# Reshaping a nanobody against a Roadblock/LAMTOR2 domain

The most distinctive residue of this site is a glycine in a β-strand: with no side chain in the way, it lets a binder come close and hydrogen-bond to its backbone. The target is a Roadblock/LAMTOR2 domain-containing protein from Nitrososphaerota, and the binder is a nanobody. All structures and outcomes here are predictions, with no affinity measurements behind them.

Target sequence: MDFDKLFSDVLNLDPSIRYAAIQNNAGKIITGGFRENVVPILNDEDIQMMHYYASQRWQTRKNIEHKIGPAKYALAEYDKIKRISFPIDEKHLLMVTTEINSDHTNIIARVLELINNSKS

Starting nanobody: QVQLVESGGGSVQAGGSLRLSCAASGSTDSIKIMGWFRQAPGKEREGVAALRRSVGLTYYANSVKGRFTVSLDNAKNTVYLQMNSLKPEDTALYYCAASEISYIGAGLTLDADYWGQGTQVTVSA

Predicted complex (target, then binder):
Amino acid sequence: MDFDKLFSDVLNLDPSIRYAAIQNNAGKIITGGFRENVVPILNDEDIQMMHYYASQRWQTRKNIEHKIGPAKYALAEYDKIKRISFPIDEKHLLMVTTEINSDHTNIIARVLELINNSKS
Amino acid sequence: QVQLVESGGGSVQAGGSLRLSCAASGSTDSIKIMGWFRQAPGKEREGVAALRRSVGLTYYANSVKGRFTVSLDNAKNTVYLQMNSLKPEDTALYYCAASEISYIGAGLTLDADYWGQGTQVTVSA
């Protein structure tokens, strides 16, 4: 899978997308970054901790997948932004951050399609 | 282990064009992102343009979008900055930078591993 291509397609998918990154199971960023001219809310240390905790939360979702099936995505909506996590494969997550006024339902559907198409 | 050498700076009239080059040498296979930064006297260094090598994805500061184009010649390990419709406010020392991490922060920030020495661009009214 070409992670740089997937990242690029996701970041450019919708103008409300602020940030995208692909990480491993330990929270290490493989590729990522902000949309041009986005004013950051979180500093670099905050972003690293965000990725670390995302990997930890995803492990808890895996622990019950044998009973209820694999998680498809997770959404956290804050006052200022939305954060959406997607499993790419057994070892990688996609993290997407959007403006609070985004159409997250549409974004989620389109991102899942991009991930599925990148597996071909 | 990577050296970056800029060239192509100079003086031009407003509305003119310049093309900057940045030749990378050494163990360049590890470089994921190459970019251009600039620093005017009394100001902080700012990102101008950047390019992800693997997919050719380009990024531009709003102040240069539509006027500047970043491009890469992989065979020569050389990144270019074509600067058109130059303005006096583009006057600065222009730096090439390279990162081994495929990550571009907000405001075109890079955790750059390598920096060039800079090339002066001066745009007169």
């Amino acid at each position: 899978m070409d992670f740089d291509k997937l990242f690029s397609d996701v970041l450019n998918l919708d103008p409300s997308i602020r940030y995208a990154a692909i990480q491993n199971n330990a929270g290490k960023i493989i590729t990522g970054g902000f949309r041009e001219n986005v004013v950051p809310i979180l500093n670099d240390e905050d972003i690293q901790m965000m990725h670390y905790y995302a990997s930890q939360r995803w492990q808890t979702r895996k622990n019950i997948e044998h009973k209820i099936g694999p998680a498809k995505y997770a959404l956290a909506e804050y006052d200022k932004i939305k954060r959406i996590s997607f499993p790419i494969d057994e070892k990688h997550l996609l993290m997407v951050t959007t403006e609070i006024n985004s159409d997250h339902t549409n974004i989620i559907a389109r991102v899942l399609e991009l991930i599925n198409n990148s597996k071909s | 282990q990577v050296q970056l050498v800029e060239s192509g700076g100079g003086s031009v009239q407003a509305g003119g064009s310049l093309r900057l080059s940045c030749a990378a040498s050494g163990s360049t296979d590890s470089i994921k992102i190459m970019g251009w930064f600039r620093q005017a006297p009394g100001k902080e260094r700012e990102g101008v343009a950047a390019l992800r090598r693997s997919v050719g994805l380009t990024y531009y500061a709003n102040s240069v979008k539509g006027r500047f184009t970043v491009s890469l010649d992989n065979a020569k390990n050389t990144v270019y900055l074509q600067m058109n419709s130059l303005k006096p406010e583009d006057t600065a020392l222009y730096y090439c930078a390279a990162s081994e991490i495929s990550y571009i922060g907000a405001g075109l920030t890079l955790d750059a591993d390598y920096w060039g020495q800079g090339t002066q661009v001066t745009v007169s009214a």

Numbering runs sequentially along each chain and follows no antibody scheme. In the starting model, Ser102 and Ile104 of the binder's CDR3 pair backbone to backbone with that glycine, target Gly32. Between them, Tyr103 lies against target Tyr19, Ile29, Gly32 and Gly33. CDR2 meets the target helix carrying Asp4, Phe7 and Ser8, while the framework reaches target loop residues Glu36 and Asn37. Each variant makes its replacements in the best design so far, initially this nanobody.

## 1. Val55Ser + Tyr103Phe + Ala106Ile

Val55Ser + Tyr103Phe + Ala106Ile is strongly disfavored by the calculation. Binder Val55 originally rests on target Asp4 and Lys5, and Ala106 on target Phe34 and Pro40. The variant makes the first polar, enlarges the second and removes the hydroxyl of Tyr103. No reliable pose emerges, and the effects cannot be separated.

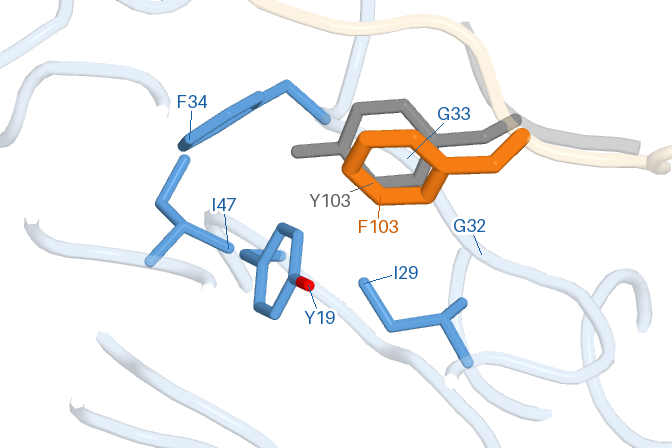
Tyr103Phe, with the old side chain in gray, the new one in orange, and target residues including Tyr19, Ile29 and Gly32 in blue. Throughout, dashed lines are the polar contacts of just the one model drawn; the text goes by what most predictions agree on, which may be fewer bonds.

## 2. Leu57Thr + Ile104Arg + Ala106Ser

With Leu57Thr + Ile104Arg + Ala106Ser, the modelled interaction gets much weaker. Nonpolar side chains turn polar or charged where the binder meets target Ser8, Gly32, Phe34 and Pro40. The arginine might disturb the backbone pairing, but the complex is too uncertain to show it.

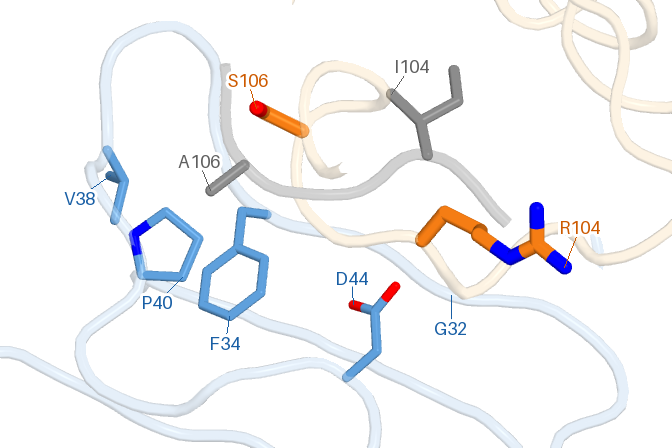
Ile104Arg and Ala106Ser near target Gly32, Phe34, Pro40 and Asp44.

## 3. Arg52Gln + Tyr59Trp + Tyr103Ile

Arg52Gln + Tyr59Trp + Tyr103Ile scores far below the starting design. There, binder Arg52 lies against target Phe7 and hydrogen-bonds to the Gly32 backbone, while binder Tyr59 touches target Glu36. Both change along with the ring at 103, and the variant has no dependable placement that could single out a cause.

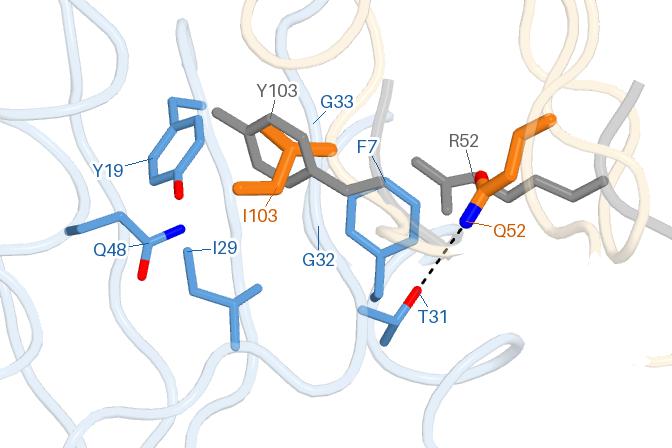
Tyr103Ile and Arg52Gln with target Phe7, Tyr19, Ile29 and Gly32.

## 4. Tyr103Arg

Tyr103Arg alone is predicted to bind far worse, and the binder no longer settles convincingly on the target. A flat aromatic ring suits a surface made of target Tyr19, Ile29 and the glycines. Arginine has the reach, but its flexible, charged side chain probably covers that largely nonpolar patch poorly.

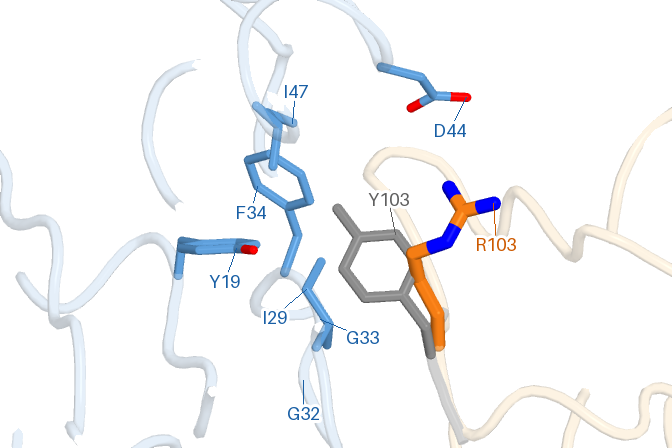
Tyr103Arg laid onto the earlier pose, beside target Tyr19, Ile29, Gly32 and Asp44.

## 5. Ser54Tyr + Tyr103Lys + Ile104Leu

The combination Ser54Tyr + Tyr103Lys + Ile104Leu is predicted to be highly deleterious. It removes the small serine that hydrogen-bonds to target Asp4, moves the branch point at 104 and again puts a positive charge at 103. The new contacts are unresolved, though by analogy with arginine the lysine could be enough to explain the loss.

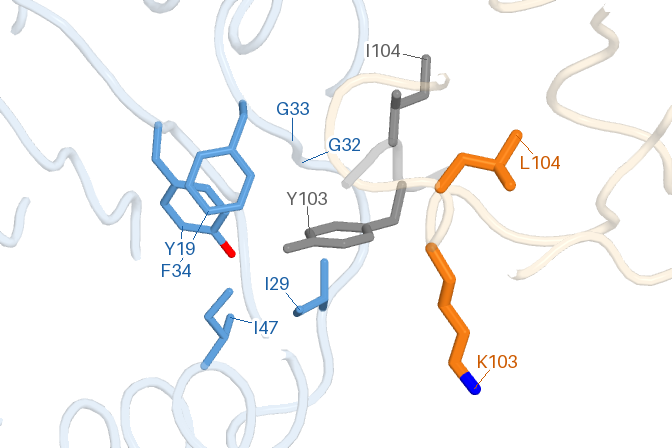
Ile104Leu and Tyr103Lys superposed on the earlier pose, with target Tyr19, Ile29, Gly32 and Phe34.

## 6. Leu57Phe + Tyr59Phe + Ala106Pro

Leu57Phe + Tyr59Phe + Ala106Pro scores below the starting design. The original residues contact target Ser8, Glu36 and the Phe34–Pro40 patch, respectively. The variant adds bulk at 57, drops a hydroxyl at 59 and stiffens the backbone at 106. Without a trustworthy pose, any of these could be responsible.

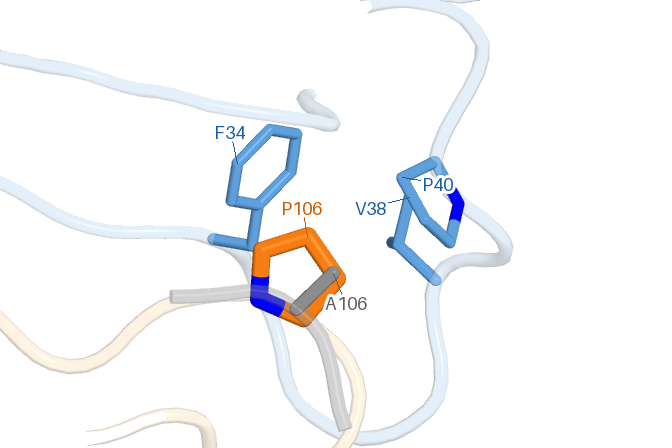
Ala106Pro placed on the earlier pose, near target Phe34, Val38 and Pro40.

## 7. Ile104Ser

The calculation disfavors Ile104Ser and leaves its binding geometry uncertain. Binder Ile104 bonds to target Gly32 and Phe34 through its backbone, which serine could in principle do as well. The side chain may therefore matter indirectly: a hydrophobic, β-branched residue tends to support the extended conformation that such pairing needs.

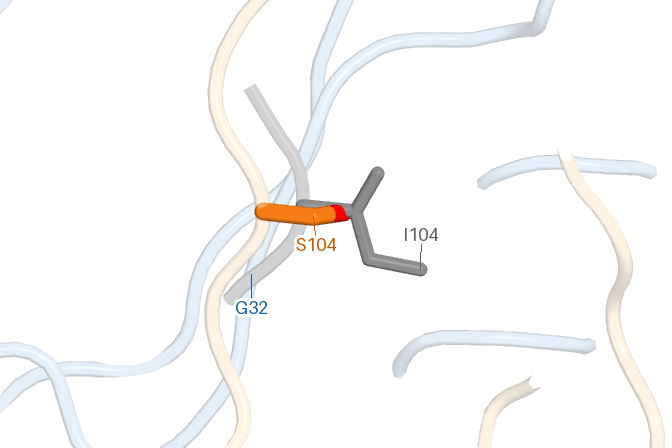
Ile104Ser beside target Gly32.

## 8. Thr58Asp + Tyr103Ser + Gly105Asp

Predicted binding is much worse for Thr58Asp + Tyr103Ser + Gly105Asp. Binder Thr58 and Gly105 only graze target Glu36 and Phe34, and no clear arrangement is found for their replacements. Losing the ring at 103 is a likely cause, although new carboxylates near a glutamate and a phenylalanine could add to the cost.

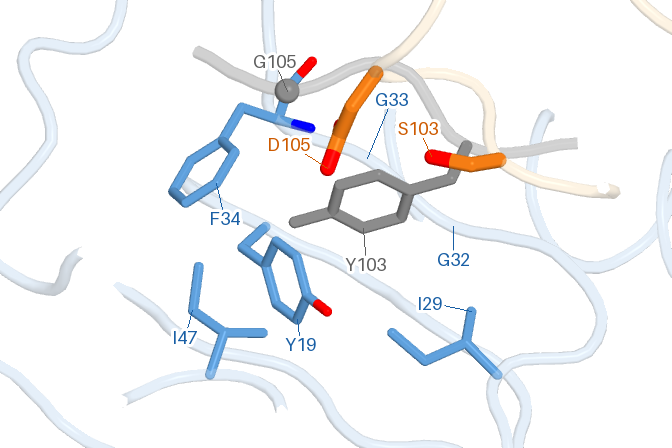
Tyr103Ser and Gly105Asp overlaid on the earlier pose, with target Tyr19, Ile29 and Phe34.

## 9. Ser54His + Val55Asp + Ala106Trp

Ser54His + Val55Asp + Ala106Trp weakens the modelled interaction greatly. Target Asp4 loses its serine partner and is offered a like charge in place of valine. Tryptophan may also be too large for the alanine's place against target Phe34 and Pro40. These remain inferences, since the variant cannot be positioned reliably.

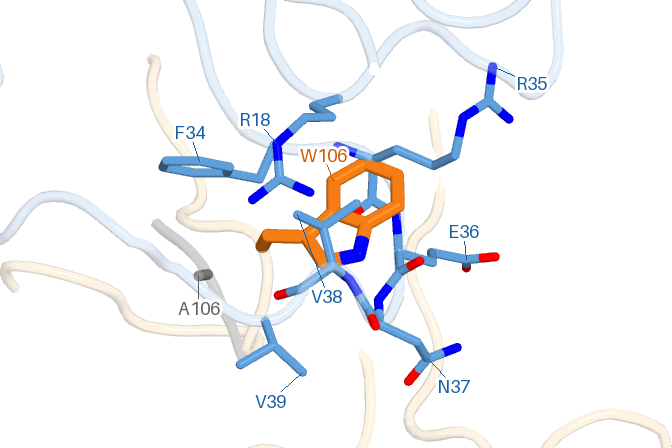
Ala106Trp laid onto the earlier pose, near target Arg18 and the stretch from Phe34 to Val39.

## 10. Arg52Met + Val55Ile + Leu57Ile

Arg52Met + Val55Ile + Leu57Ile is predicted to be about neutral and is not carried forward. Met52 keeps the packing against target Phe7 but gives up arginine's hydrogen bond to Gly32. Ile55 only brushes the helix, and Ile57 makes no lasting contact. Binder Thr109 gains a hydrogen bond to target Asp44, while framework bonds to Glu36 and Asn37 are lost, so gains and losses may cancel.

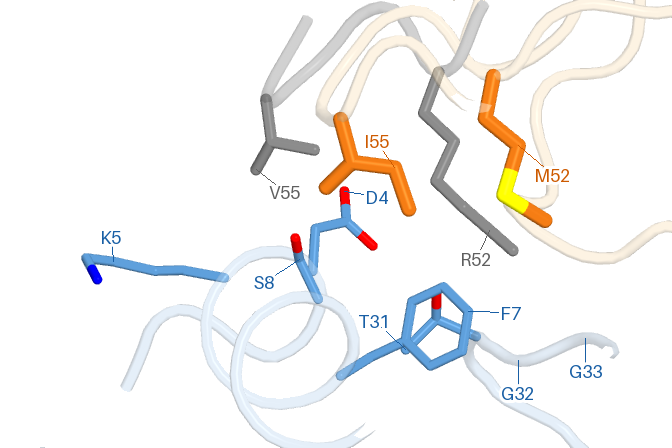
Arg52Met and Val55Ile with target Asp4, Phe7, Ser8 and Gly32.

## 11. Tyr59Gly + Ser102Asn + Tyr103Pro

The calculation strongly disfavors Tyr59Gly + Ser102Asn + Tyr103Pro, and no well-defined complex results. Binder Ser102 originally hydrogen-bonds to target Asp4, Thr31 and Gly32. Proline next to it removes the aromatic ring and may distort the paired backbone, while glycine at 59 deletes the side chain lying on target Glu36. The asparagine's own effect cannot be read here.

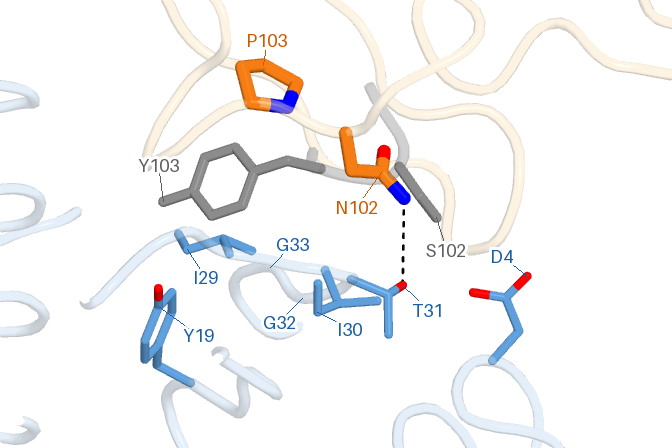
Ser102Asn and Tyr103Pro with target Asp4, Tyr19, Thr31 and Gly32.

## 12. Arg52Ser + Leu57Ile + Tyr103Phe

Arg52Ser + Leu57Ile + Tyr103Phe is predicted to bind worse. Phe103 keeps the tyrosine's packing partners, suggesting that an aromatic ring is enough to occupy this patch. Ser52, however, loses hold of target Phe7 and Gly32, and Ile57 makes only glancing contacts.

Framework bonds to target Glu36 and Asn37 also go, and new contacts, including a salt bridge from binder Lys32 to target Asp4, apparently do not compensate. The shortened residue 52 is a plausible cause, but it is not isolated.

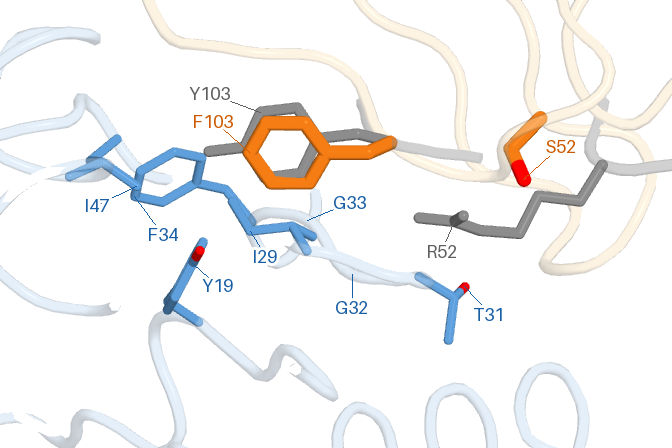
Tyr103Phe and Arg52Ser with target Tyr19, Ile29, Gly32 and Gly33.

## 13. Tyr103Ala

Tyr103Ala scores far below the starting design and yields no credible pose. A methyl group cannot span the surface from target Tyr19 and Ile29 to the glycines. Because alanine adds neither charge nor bulk, this result points to the missing tyrosine side chain itself as the problem.

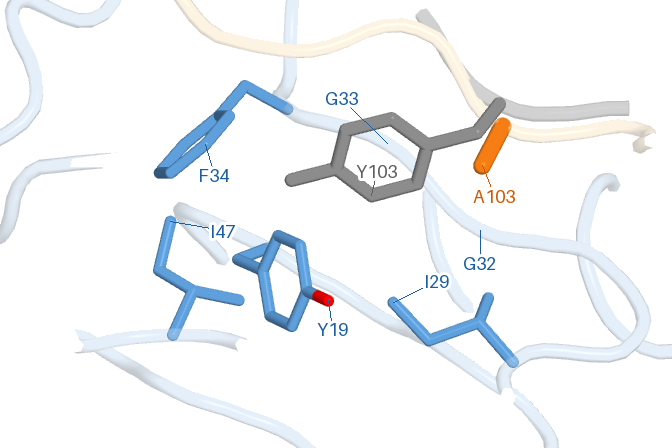
Tyr103Ala facing target Tyr19, Ile29, Gly32 and Gly33.

## 14. Ile33Val + Leu57Phe + Ala106Pro

With Ile33Val + Leu57Phe + Ala106Pro, the modelled interaction is essentially unchanged, and the starting design stays. Pro106 keeps target Phe34 and Pro40 and also reaches Asn43, Asp44 and Ile47, while binder Tyr103 and Thr109 gain hydrogen bonds to Asp44. Against that, CDR2 loses packing on target Asp4 and Phe57 only skims the helix. Binder residue 33 has no steady contact in either form.

Variant 6 shares the replacements at 57 and 106, which casts suspicion on its Tyr59Phe, unless Ile33Val compensates here.

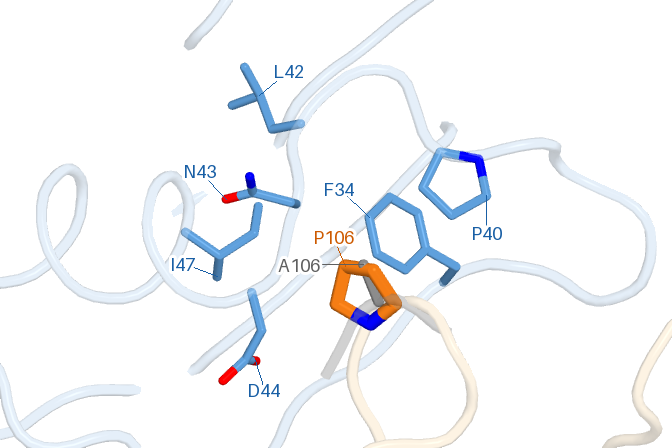
Ala106Pro, with the old binder laid onto the new pose, among target Phe34, Pro40, Asn43, Asp44 and Ile47.

## 15. Arg52Leu + Tyr103Ser + Ile104Asn

Arg52Leu + Tyr103Ser + Ile104Asn is predicted to be severely deleterious. All the original residues contact target Gly32, and where their replacements would sit is unclear. The result agrees with the single replacements that remove the ring at 103 or put a polar residue at 104, so it says little about leucine at 52.

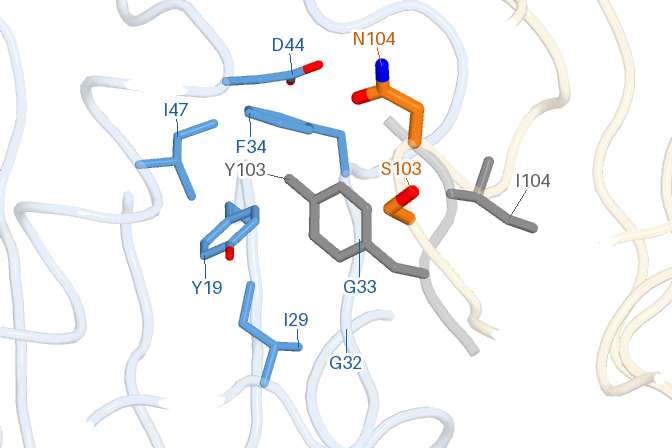
Tyr103Ser and Ile104Asn superposed on the earlier pose, with target Tyr19, Ile29, Gly32 and Phe34.

## 16. Thr109Met

Thr109Met is favored by the calculation and becomes the best design so far. Neither threonine nor methionine at this CDR3 position holds a contact with the target in these models, so local chemistry does not explain the gain.

The pose does shift. Binder Lys32 forms a salt bridge with target Asp4, Tyr103 hydrogen-bonds to target Tyr19, and Ala106 meets target Asn43. Meanwhile, Ser54 and Val55 let go of Asp4.

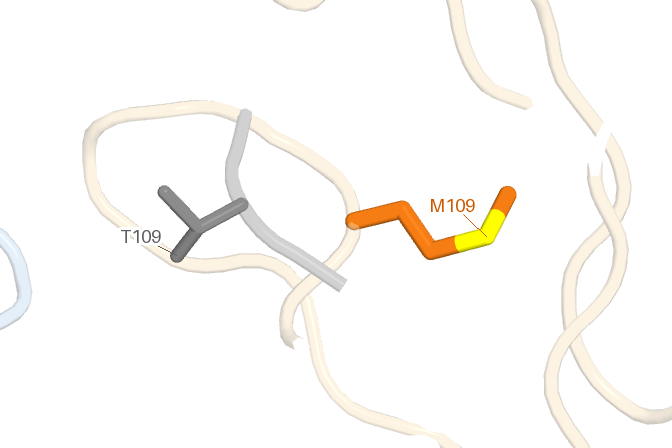
Thr109Met, with the old binder laid onto the new pose and no target residue near enough to draw.

## 17. Arg52Met + Ser102Asn + Met109Asn

Arg52Met + Ser102Asn + Met109Asn scores above the Thr109Met design and takes its place. Met52 stays against target Phe7, a good partner for a thioether, without arginine's bond to Gly32. Asn102 retains the backbone bonds to target Thr31 and Gly32, adds a side-chain hydrogen bond to Thr31, and packs against Asp4 and Thr31. Asn109 hydrogen-bonds to target Asp44, which methionine's side chain cannot do.

Binder Ser54 and Val55 regain Asp4, while the Ala106 contact with target Asn43 is lost, as are backbone bonds from Ile104 to target Phe34 and Gly107 to target Asp44. The new amide contacts plausibly help, but no replacement can be credited alone.

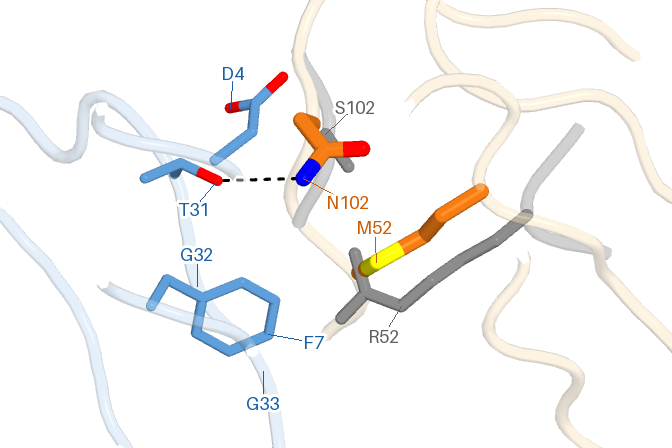
Ser102Asn and Arg52Met with target Asp4, Phe7, Thr31 and Gly32.

## 18. Leu57Ile + Ile104Val + Leu110Ile

Adding Leu57Ile + Ile104Val + Leu110Ile makes the modelled interaction stronger, and these replacements are kept. Ile57 lies on target Phe7, as leucine does in the preceding design. Val104, still hydrophobic and β-branched, preserves the backbone pairing with target Gly32, and residue 110 remains without a stable contact. Binder Tyr103 loses its packing on target Gly33. The contacts offer no clear reason for the gain.

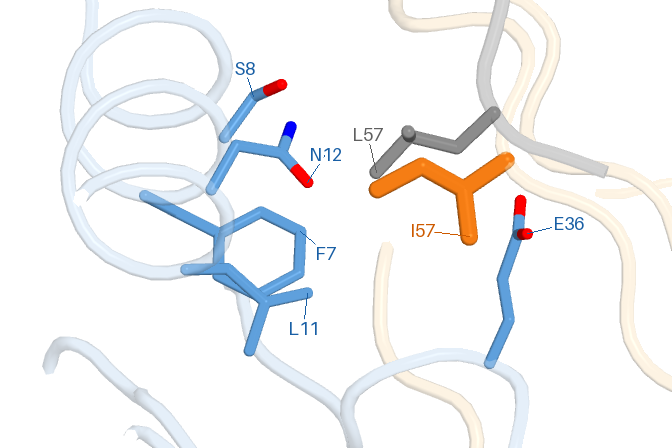
Leu57Ile near target Phe7, Ser8, Leu11, Asn12 and Glu36.

## The final design

Variant 18 is the best overall, with a confidently modelled interface, and is predicted to bind far better than the starting nanobody. It carries Arg52Met + Leu57Ile + Ser102Asn + Ile104Val + Thr109Asn + Leu110Ile.

Final sequence: QVQLVESGGGSVQAGGSLRLSCAASGSTDSIKIMGWFRQAPGKEREGVAALMRSVGITYYANSVKGRFTVSLDNAKNTVYLQMNSLKPEDTALYYCAASEINYVGAGLNIDADYWGQGTQVTVSA

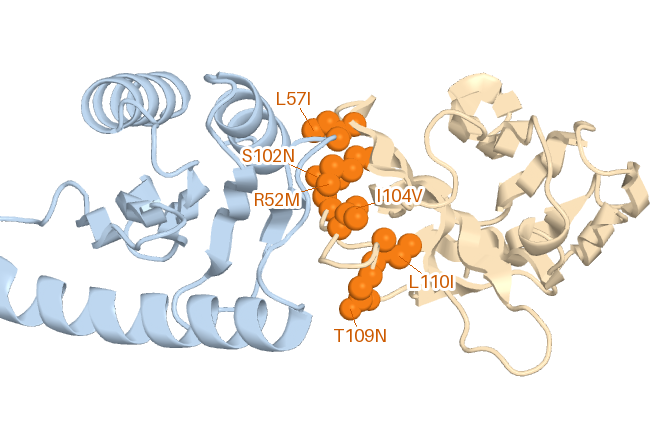
The whole final complex, with the target pale blue, the binder pale orange and the side chains that differ from the start as orange spheres.

## What this target wants from a binder

The predictions favor a CDR3 that pairs its backbone with target Gly32 and lays an aromatic ring over Tyr19 and Ile29. The firmest evidence is for tyrosine at binder position 103, followed by a hydrophobic, β-branched residue at 104. Asparagines at 102 and 109 supply hydrogen bonds to target Thr31 and Asp44, though their benefit is seen only in combination. At 106, alanine fits against target Pro40, and proline can be accommodated.

Along the target helix, the favored design covers Phe7 with methionine at 52 and isoleucine at 57, and surrounds Asp4 with binder Lys32, Ser54 and Val55. It also keeps Tyr59, which ends up hydrogen-bonded to the backbone of target Phe34. The initial framework contacts with target Glu36 and Asn37 appear dispensable.

Above all, the predictions argue against a small, charged or otherwise nonaromatic residue at 103, and next against a polar one at 104. More tentatively, since these occur only alongside other replacements, they disfavor a very short side chain at 52, a polar or acidic one at 55, and bulky residues at 54 or 106.